Minibinder variants against azurin from Alteromonadaceae

The target is azurin from Alteromonadaceae.

Target sequence: MLVTGLLSFATTANEVEFKVQDTDAQDTNCEVRLEANDRMQFVQKQLFVNSTCETVTVLLQHIGKLPVTAMGHNVVVALASDMQGIAADSFKAGVANHYVTPGDERVIAVSKVIGGGETTRVSFAVAKLDPAQRYVFFCAAPGHWVMMKGELVISR

Starting binder sequence: NRERLAKVVARAVYERFGEEYGIESPDDVFVRIFPVAEDEDGNPYLYAYAQWGKEYVFFRVPEEDIEDAEAVEDEELVDFFKEILSQ

In silico complex, binder last:
Amino acid sequence: MLVTGLLSFATTANEVEFKVQDTDAQDTNCEVRLEANDRMQFVQKQLFVNSTCETVTVLLQHIGKLPVTAMGHNVVVALASDMQGIAADSFKAGVANHYVTPGDERVIAVSKVIGGGETTRVSFAVAKLDPAQRYVFFCAAPGHWVMMKGELVISR
Amino acid sequence: NRERLAKVVARAVYERFGEEYGIESPDDVFVRIFPVAEDEDGNPYLYAYAQWGKEYVFFRVPEEDIEDAEAVEDEELVDFFKEILSQ
């Protein structure tokens, strides 16, 4: 039978209609990368937030090797003027609360704490940012904020 | 032992700053001692962070200055850190 391969046509029709490539394009300018290391440093000293994004995602990558118990890092986004007050609570908050007080309204975003070789994401609404204000990103692990901080820059 | 160093640093902060800031005991000073790292010339050191209320100190210690810490009494280490905090 020359066209028994007609069953082959039917199986491919459903596969052609599910193209999912267009969903990946919407994240290209709304995700920013942040690298943290075993020297208690963020590699990037500025992160650029595109003001046209509804939501920005910070991709935190720990490029070191030390475990979370020795060199754990997270990222917190807040007003520059709030950083030290948020960081001062980190000992009491503990790692289970990502080193920030639960329900702290000064915190715009907080990621979980990660160790070497790990990656995490945290997102926040751009509407939470006032372009007239200065924003920072920092690590809330006890003492890390002194060295691990940078400017969150709102751009158009 | 980083736990012992943390207790010694807390006590040194209490003795140096306690009267000025109204610190009631060393237990009110929160301390983190960081893993040994190397400076740009390869010399080993560690960072120490101590916090009480809204105040903090952050300093580093060359590893050679504390390499015999296990052989000395806590009181001697406290005096060593008090001297650092006075600079």
């Amino acid at each position: 039978m020359l066209v028994t391969g007609l069953l082959s046509f039917a199986t491919t029709a459903n596969e052609v209609e599910f193209k999912v490539q267009d969903t990946d394009a919407q994240d290209t300018n709304c995700e920013v990368r942040l690298e943290a290391n075993d020297r208690m440093q963020f590699v990037q000293k500025q992160l650029f937030v595109n003001s046209t994004c509804e939501t920005v995602t910070v991709l935190l990558q720990h490029i070191g090797k030390l475990p979370v118990t020795a060199m754990g890092h997270n990222v917190v986004v807040a007003l520059a003027s709030d950083m030290q007050g948020i960081a001062a609570d980190s000992f009491k908050a503990g790692v289970a609360n990502h080193y920030v007080t639960p329900g702290d309204e000064r915190v715009i975003a907080v990621s979980k704490v990660i160790g070497g070789g790990e990656t995490t994401r945290v997102s926040f609404a751009v509407a939470k940012l006032d372009p007239a204000q200065r924003y920072v990103f920092f690590c809330a692990a006890p003492g890390h904020w002194v060295m691990m901080k940078g400017e969150l820059v709102i751009s158009r | 032992n980083r736990e012992r160093l943390a207790k010694v640093v807390a006590r040194a902060v209490y003795e140096r700053f306690g009267e000025e800031y109204g610190i009631e005991s060393p237990d009110d000073v929160f301390v983190r001692i960081f893993p040994v790292a190397e400076d740009e010339d390869g010399n080993p050191y560690l960072y120490a962070y101590a916090q009480w209320g809204k105040e903090y100190v952050f300093f580093r210690v060359p590893e050679e200055d504390i390499e015999d810490a296990e052989a000395v009494e806590d009181e001697e280490l406290v005096d060593f850190f008090k001297e650092i905090l006075s600079q």

All structures and effects described here come from a structural model, so they are plausible predictions that no measurement has confirmed.

The first mutant, P35W/Y49F, is a far poorer predicted binder than the starting design, which serves as the baseline. In the baseline, the binder's loop residue P35 rests on target M71, while Y49 on strand 3 lies against target F91, G143 and V146 and hydrogen bonds to W145. The mutant cannot be placed reliably on the target. Phenylalanine lacks the tyrosine hydroxyl and tryptophan may crowd the loop, so either change could be responsible.

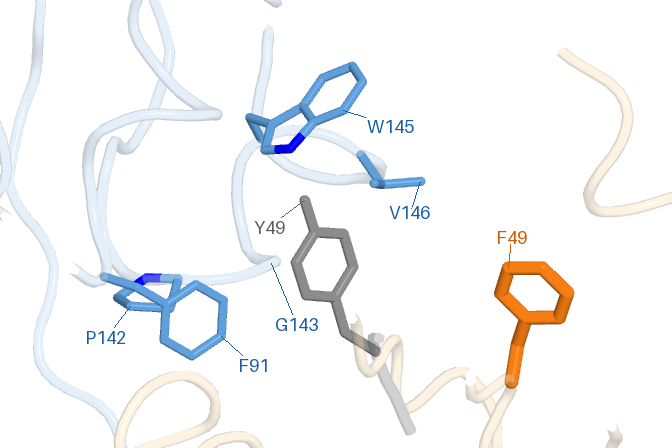
Y49F laid onto the baseline pose near target F91, G143, W145 and V146, with the old side chain gray, the new one orange and target residues blue. Here and below, any dashes link polar atoms that lie close in one sampled model; the text goes by what most predictions agree on, which may be fewer bonds.

With R32Y/Q51D, predicted affinity falls sharply. Binder R32 on strand 1 only grazes target F91 and P142, whereas Q51 on strand 3 hydrogen bonds to the backbone of target A88 and sits against A88 and F91. No dependable complex emerges for the mutant. A shorter, charged aspartate probably suits this nonpolar helical patch badly, though its effect cannot be separated from that of R32Y.

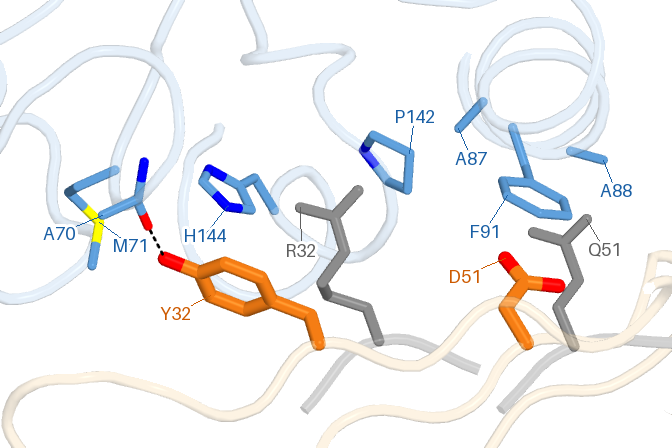
R32Y/Q51D with target A70, A88, F91, P142 and H144.

R32M/P35Y greatly diminishes predicted binding. It alters the light contact of binder R32 with target F91 and P142 and the contact of binder P35 with target M71, and the binding mode becomes uncertain. Both mutants with an aromatic residue at 35 fare badly, hinting that the loop needs compact, rigid proline, but each carries a second change.

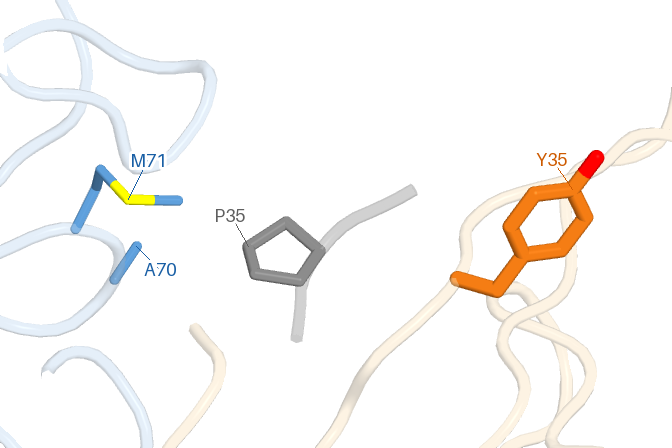
P35Y laid onto the baseline pose beside target A70 and M71.

A37I raises predicted affinity by a large margin and becomes the baseline. Alanine at this strand 2 position makes no lasting contact, while isoleucine reaches target loop residues R39, M40 and M71. The larger, branched side chain likely fills a gap against the methionines and the aliphatic part of the arginine.

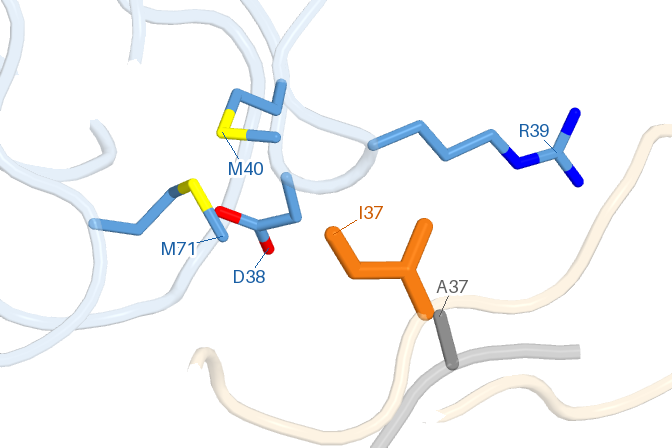
A37I with target D38, R39, M40 and M71.

Adding R32L leaves predicted affinity about level, and the change is not kept. In this baseline, binder R32 brushes target T69, A70, P142 and H144. Leucine settles against P142, while binder P35 loses contact with target A70, so a small gain and a small loss may cancel.

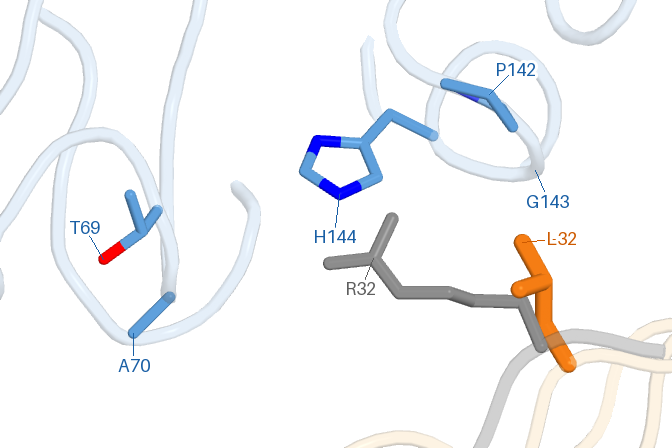
R32L with target T69, A70, P142 and H144.

F30R makes little difference to predicted binding, and the baseline stands. Binder F30 on strand 1 touches target F91 and P142, and arginine keeps only F91. Its long side chain can apparently lie along the target's ring, suggesting that position 30 need not be aromatic.

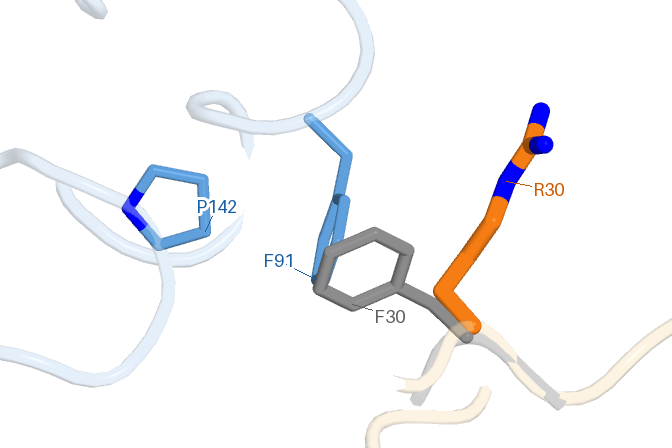
F30R with target F91 and P142.

The F30L/W52F mutant is a poorer predicted binder. L30 keeps target F91 but gives up P142, and position 52 on binder strand 3 has no stable target contact with either side chain. The binder shifts on the target: its Y47 gains target M40 and a hydrogen bond to the G143 backbone, and its Y49 gains packing against target W145. Meanwhile binder F34, P35 and F58 lose target G143, A70 and M40, respectively. W52 may support the binder's own structure, but this pair does not isolate it.

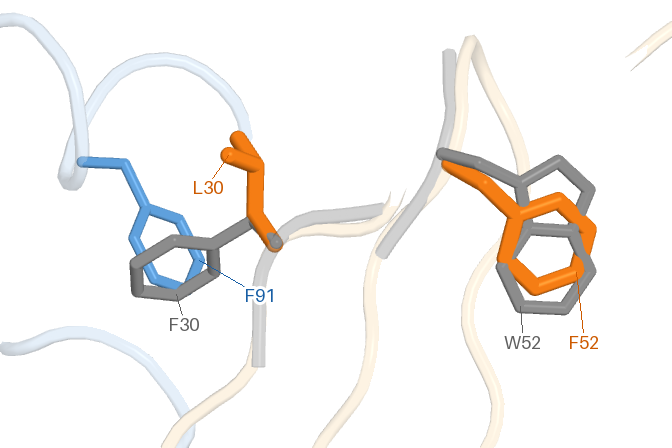
F30L/W52F near target F91, with the baseline binder laid onto the mutant's pose.

F30L/Y56W boosts predicted binding, and both changes join A37I in the baseline. L30 again holds target F91 without P142. On strand 4, W56 keeps the tyrosine's contacts with target W145 and V146 but loses Q84, and binder P35 gains target L66. The broader indole may cover the hydrophobic patch more fully, although neither change can be credited alone.

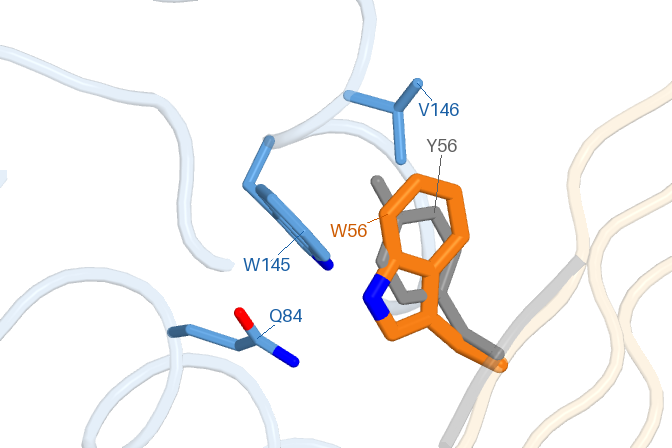
Y56W with target Q84, W145 and V146.

Predicted affinity drops steeply with V31M/W56L. Binder V31 on strand 1 has only a glancing contact with target F91, while binder W56 covers target W145 and V146. The mutant has no trustworthy placement. Leucine may be too small to stand in for the ring, or methionine may disturb strand 1.

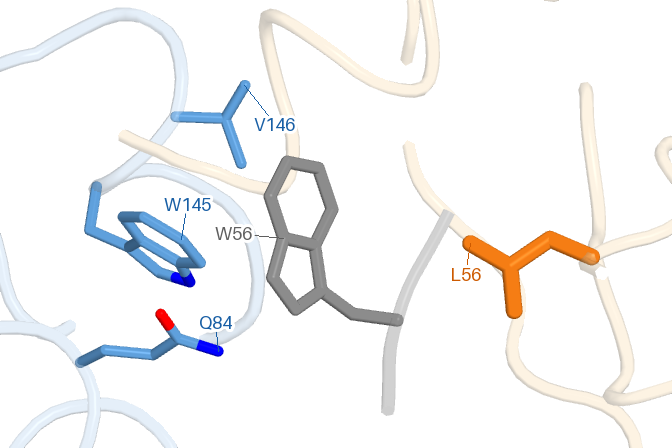
W56L laid onto the baseline pose near target Q84, W145 and V146.

L30K/F34I diminishes predicted binding. K30 still meets target F91, but at position 34 on strand 1, where phenylalanine spans target M40, G143 and H144, isoleucine reaches only M40. Binder P35 also comes away from target L66, A70 and M71. New contacts from binder V36, Y47 and Y49 to target R39, M40 and P142, respectively, do not appear to compensate. Since position 30 tolerates arginine, the missing ring at 34 is the likelier cause.

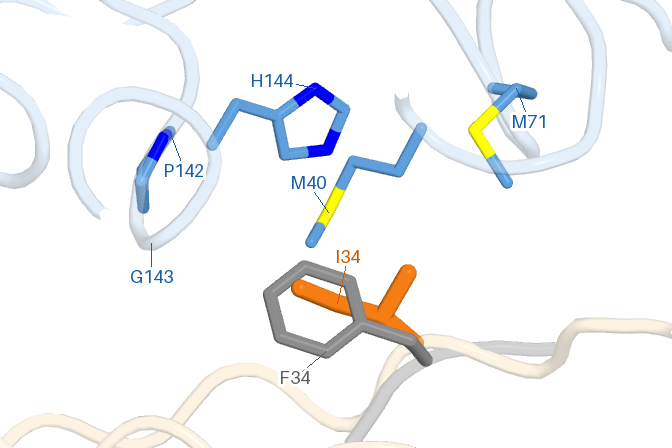
F34I with target M40, M71, G143 and H144.

Y47T alone gives a much poorer predicted binder. Y47 on strand 3 leans on target M147, whereas threonine makes no consistent contact. Binder I37 also loses target M40, though binder Y49 gains target P142. The position seems to need a ring's reach, and methionine is generally a good partner for an aromatic face.

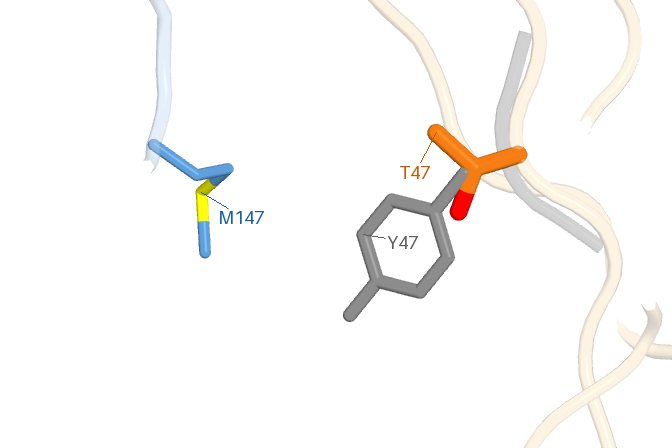
Y47T with target M147.

With W56Y/E63L, predicted affinity is essentially unchanged, and the baseline is retained. Y56 holds target W145 and V146 and regains Q84, while binder P35 loses target L66. Position 63, on binder helix 2, has no persistent target contact before or after. Tyrosine and tryptophan thus look comparable at 56, which cautions against assigning the F30L/Y56W gain to tryptophan alone.

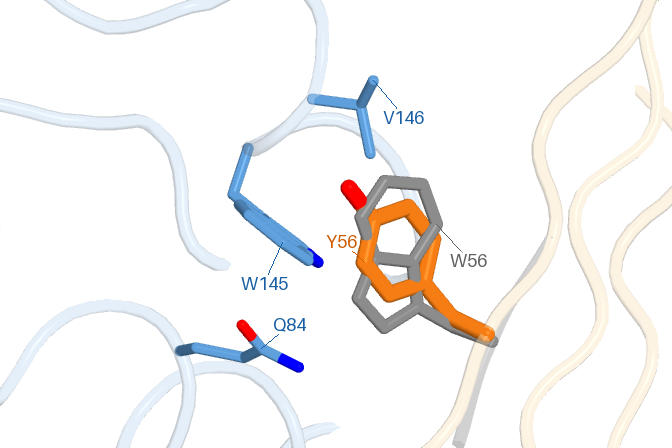
W56Y with target Q84, W145 and V146.

For L30W/Y49M, predicted affinity falls a long way. W30 adds target P142 to its F91 contact, but M49 keeps only target G143 and V146, losing F91 and the hydrogen bond to W145. Binder R32 and Q51 also part from target F91, and Q51 loses its hydrogen bond to target A88. The losses point toward Y49M, although bulky W30 could also displace its neighbours.

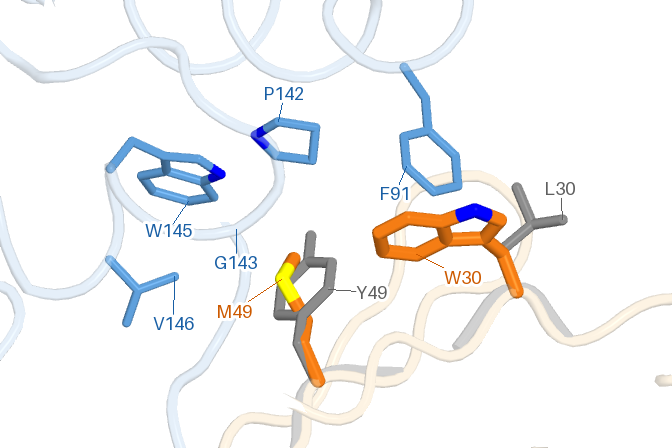
L30W/Y49M near target F91, P142, G143, W145 and V146, with the baseline binder laid onto the mutant's pose.

The single change Y49T severely diminishes predicted binding. No reliable arrangement of the complex is found. Threonine is presumably too short to bridge target F91, G143 and V146 or to bring its hydroxyl to W145. This isolates the importance of binder Y49 and fits the poor results of the pairs containing phenylalanine or methionine there.

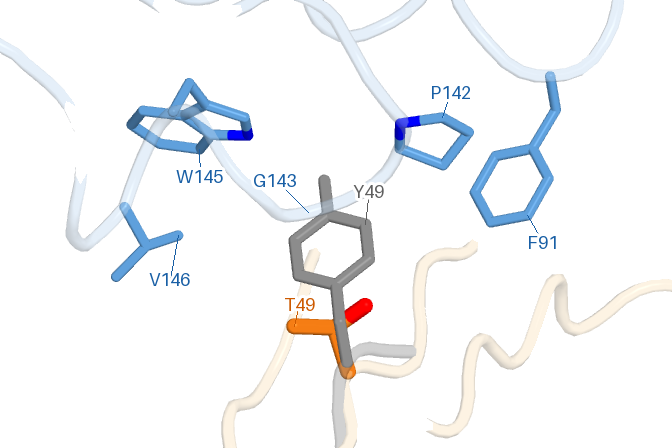
Y49T laid onto the baseline pose near target F91, G143, W145 and V146.

F58L is a poorer predicted binder and is not carried forward. F58 on strand 4 contacts target M40, V146 and M147, and leucine keeps all but M40. Binder D39 gains a backbone hydrogen bond to target R39 and binder Y49 gains target P142, while binder P35 loses target L66. Hydrophobicity alone seems insufficient here, probably because it takes a ring to span both methionines.

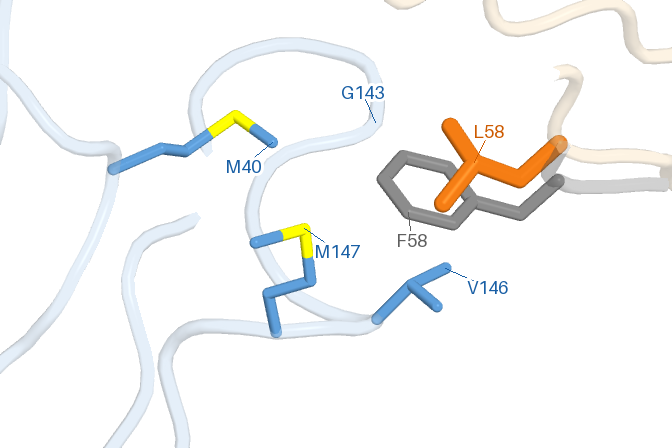
F58L with target M40, G143, V146 and M147.

The best design overall is F30L/A37I/Y56W, a far better predicted binder than the start, with a confidently modelled interface.

Final binder sequence: NRERLAKVVARAVYERFGEEYGIESPDDVLVRIFPVIEDEDGNPYLYAYAQWGKEWVFFRVPEEDIEDAEAVEDEELVDFFKEILSQ

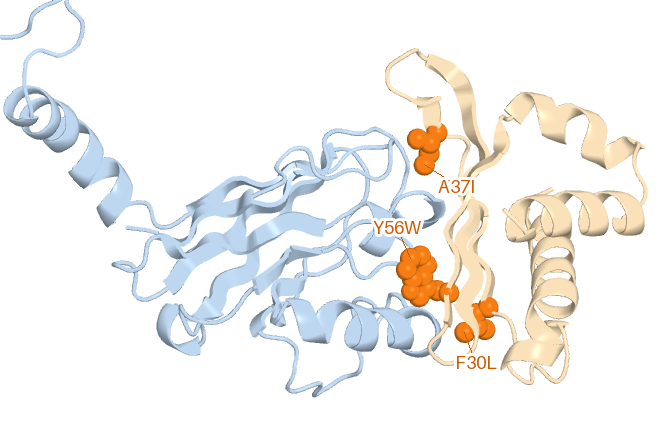
The whole final complex, with the target pale blue, the binder pale orange and the side chains of F30L/A37I/Y56W as orange spheres.

Against this target, the predictions favor a sheet that lays aromatic side chains over the hydrophobic surface formed by target M40, F91 and G143 to M147. Single changes support tyrosine at binder 49, with its hydrogen bond to target W145, tyrosine at 47 against target M147, and phenylalanine at 58 across target M40, V146 and M147. They also strongly favor isoleucine over alanine at 37, beside target R39 and M40. Paired changes suggest, less firmly, keeping binder F34, P35, Q51 and W52, with tryptophan or tyrosine at 56. Binder E38 adds a backbone hydrogen bond to target R39, though its contribution is untested.

Binder positions 30 and 32 look more permissive, accepting phenylalanine, leucine or arginine at 30 and arginine or leucine at 32. The predictions disfavor trading the central aromatic residues for smaller side chains, and possibly also placing a bulky ring at 35 or a short acidic residue at 51.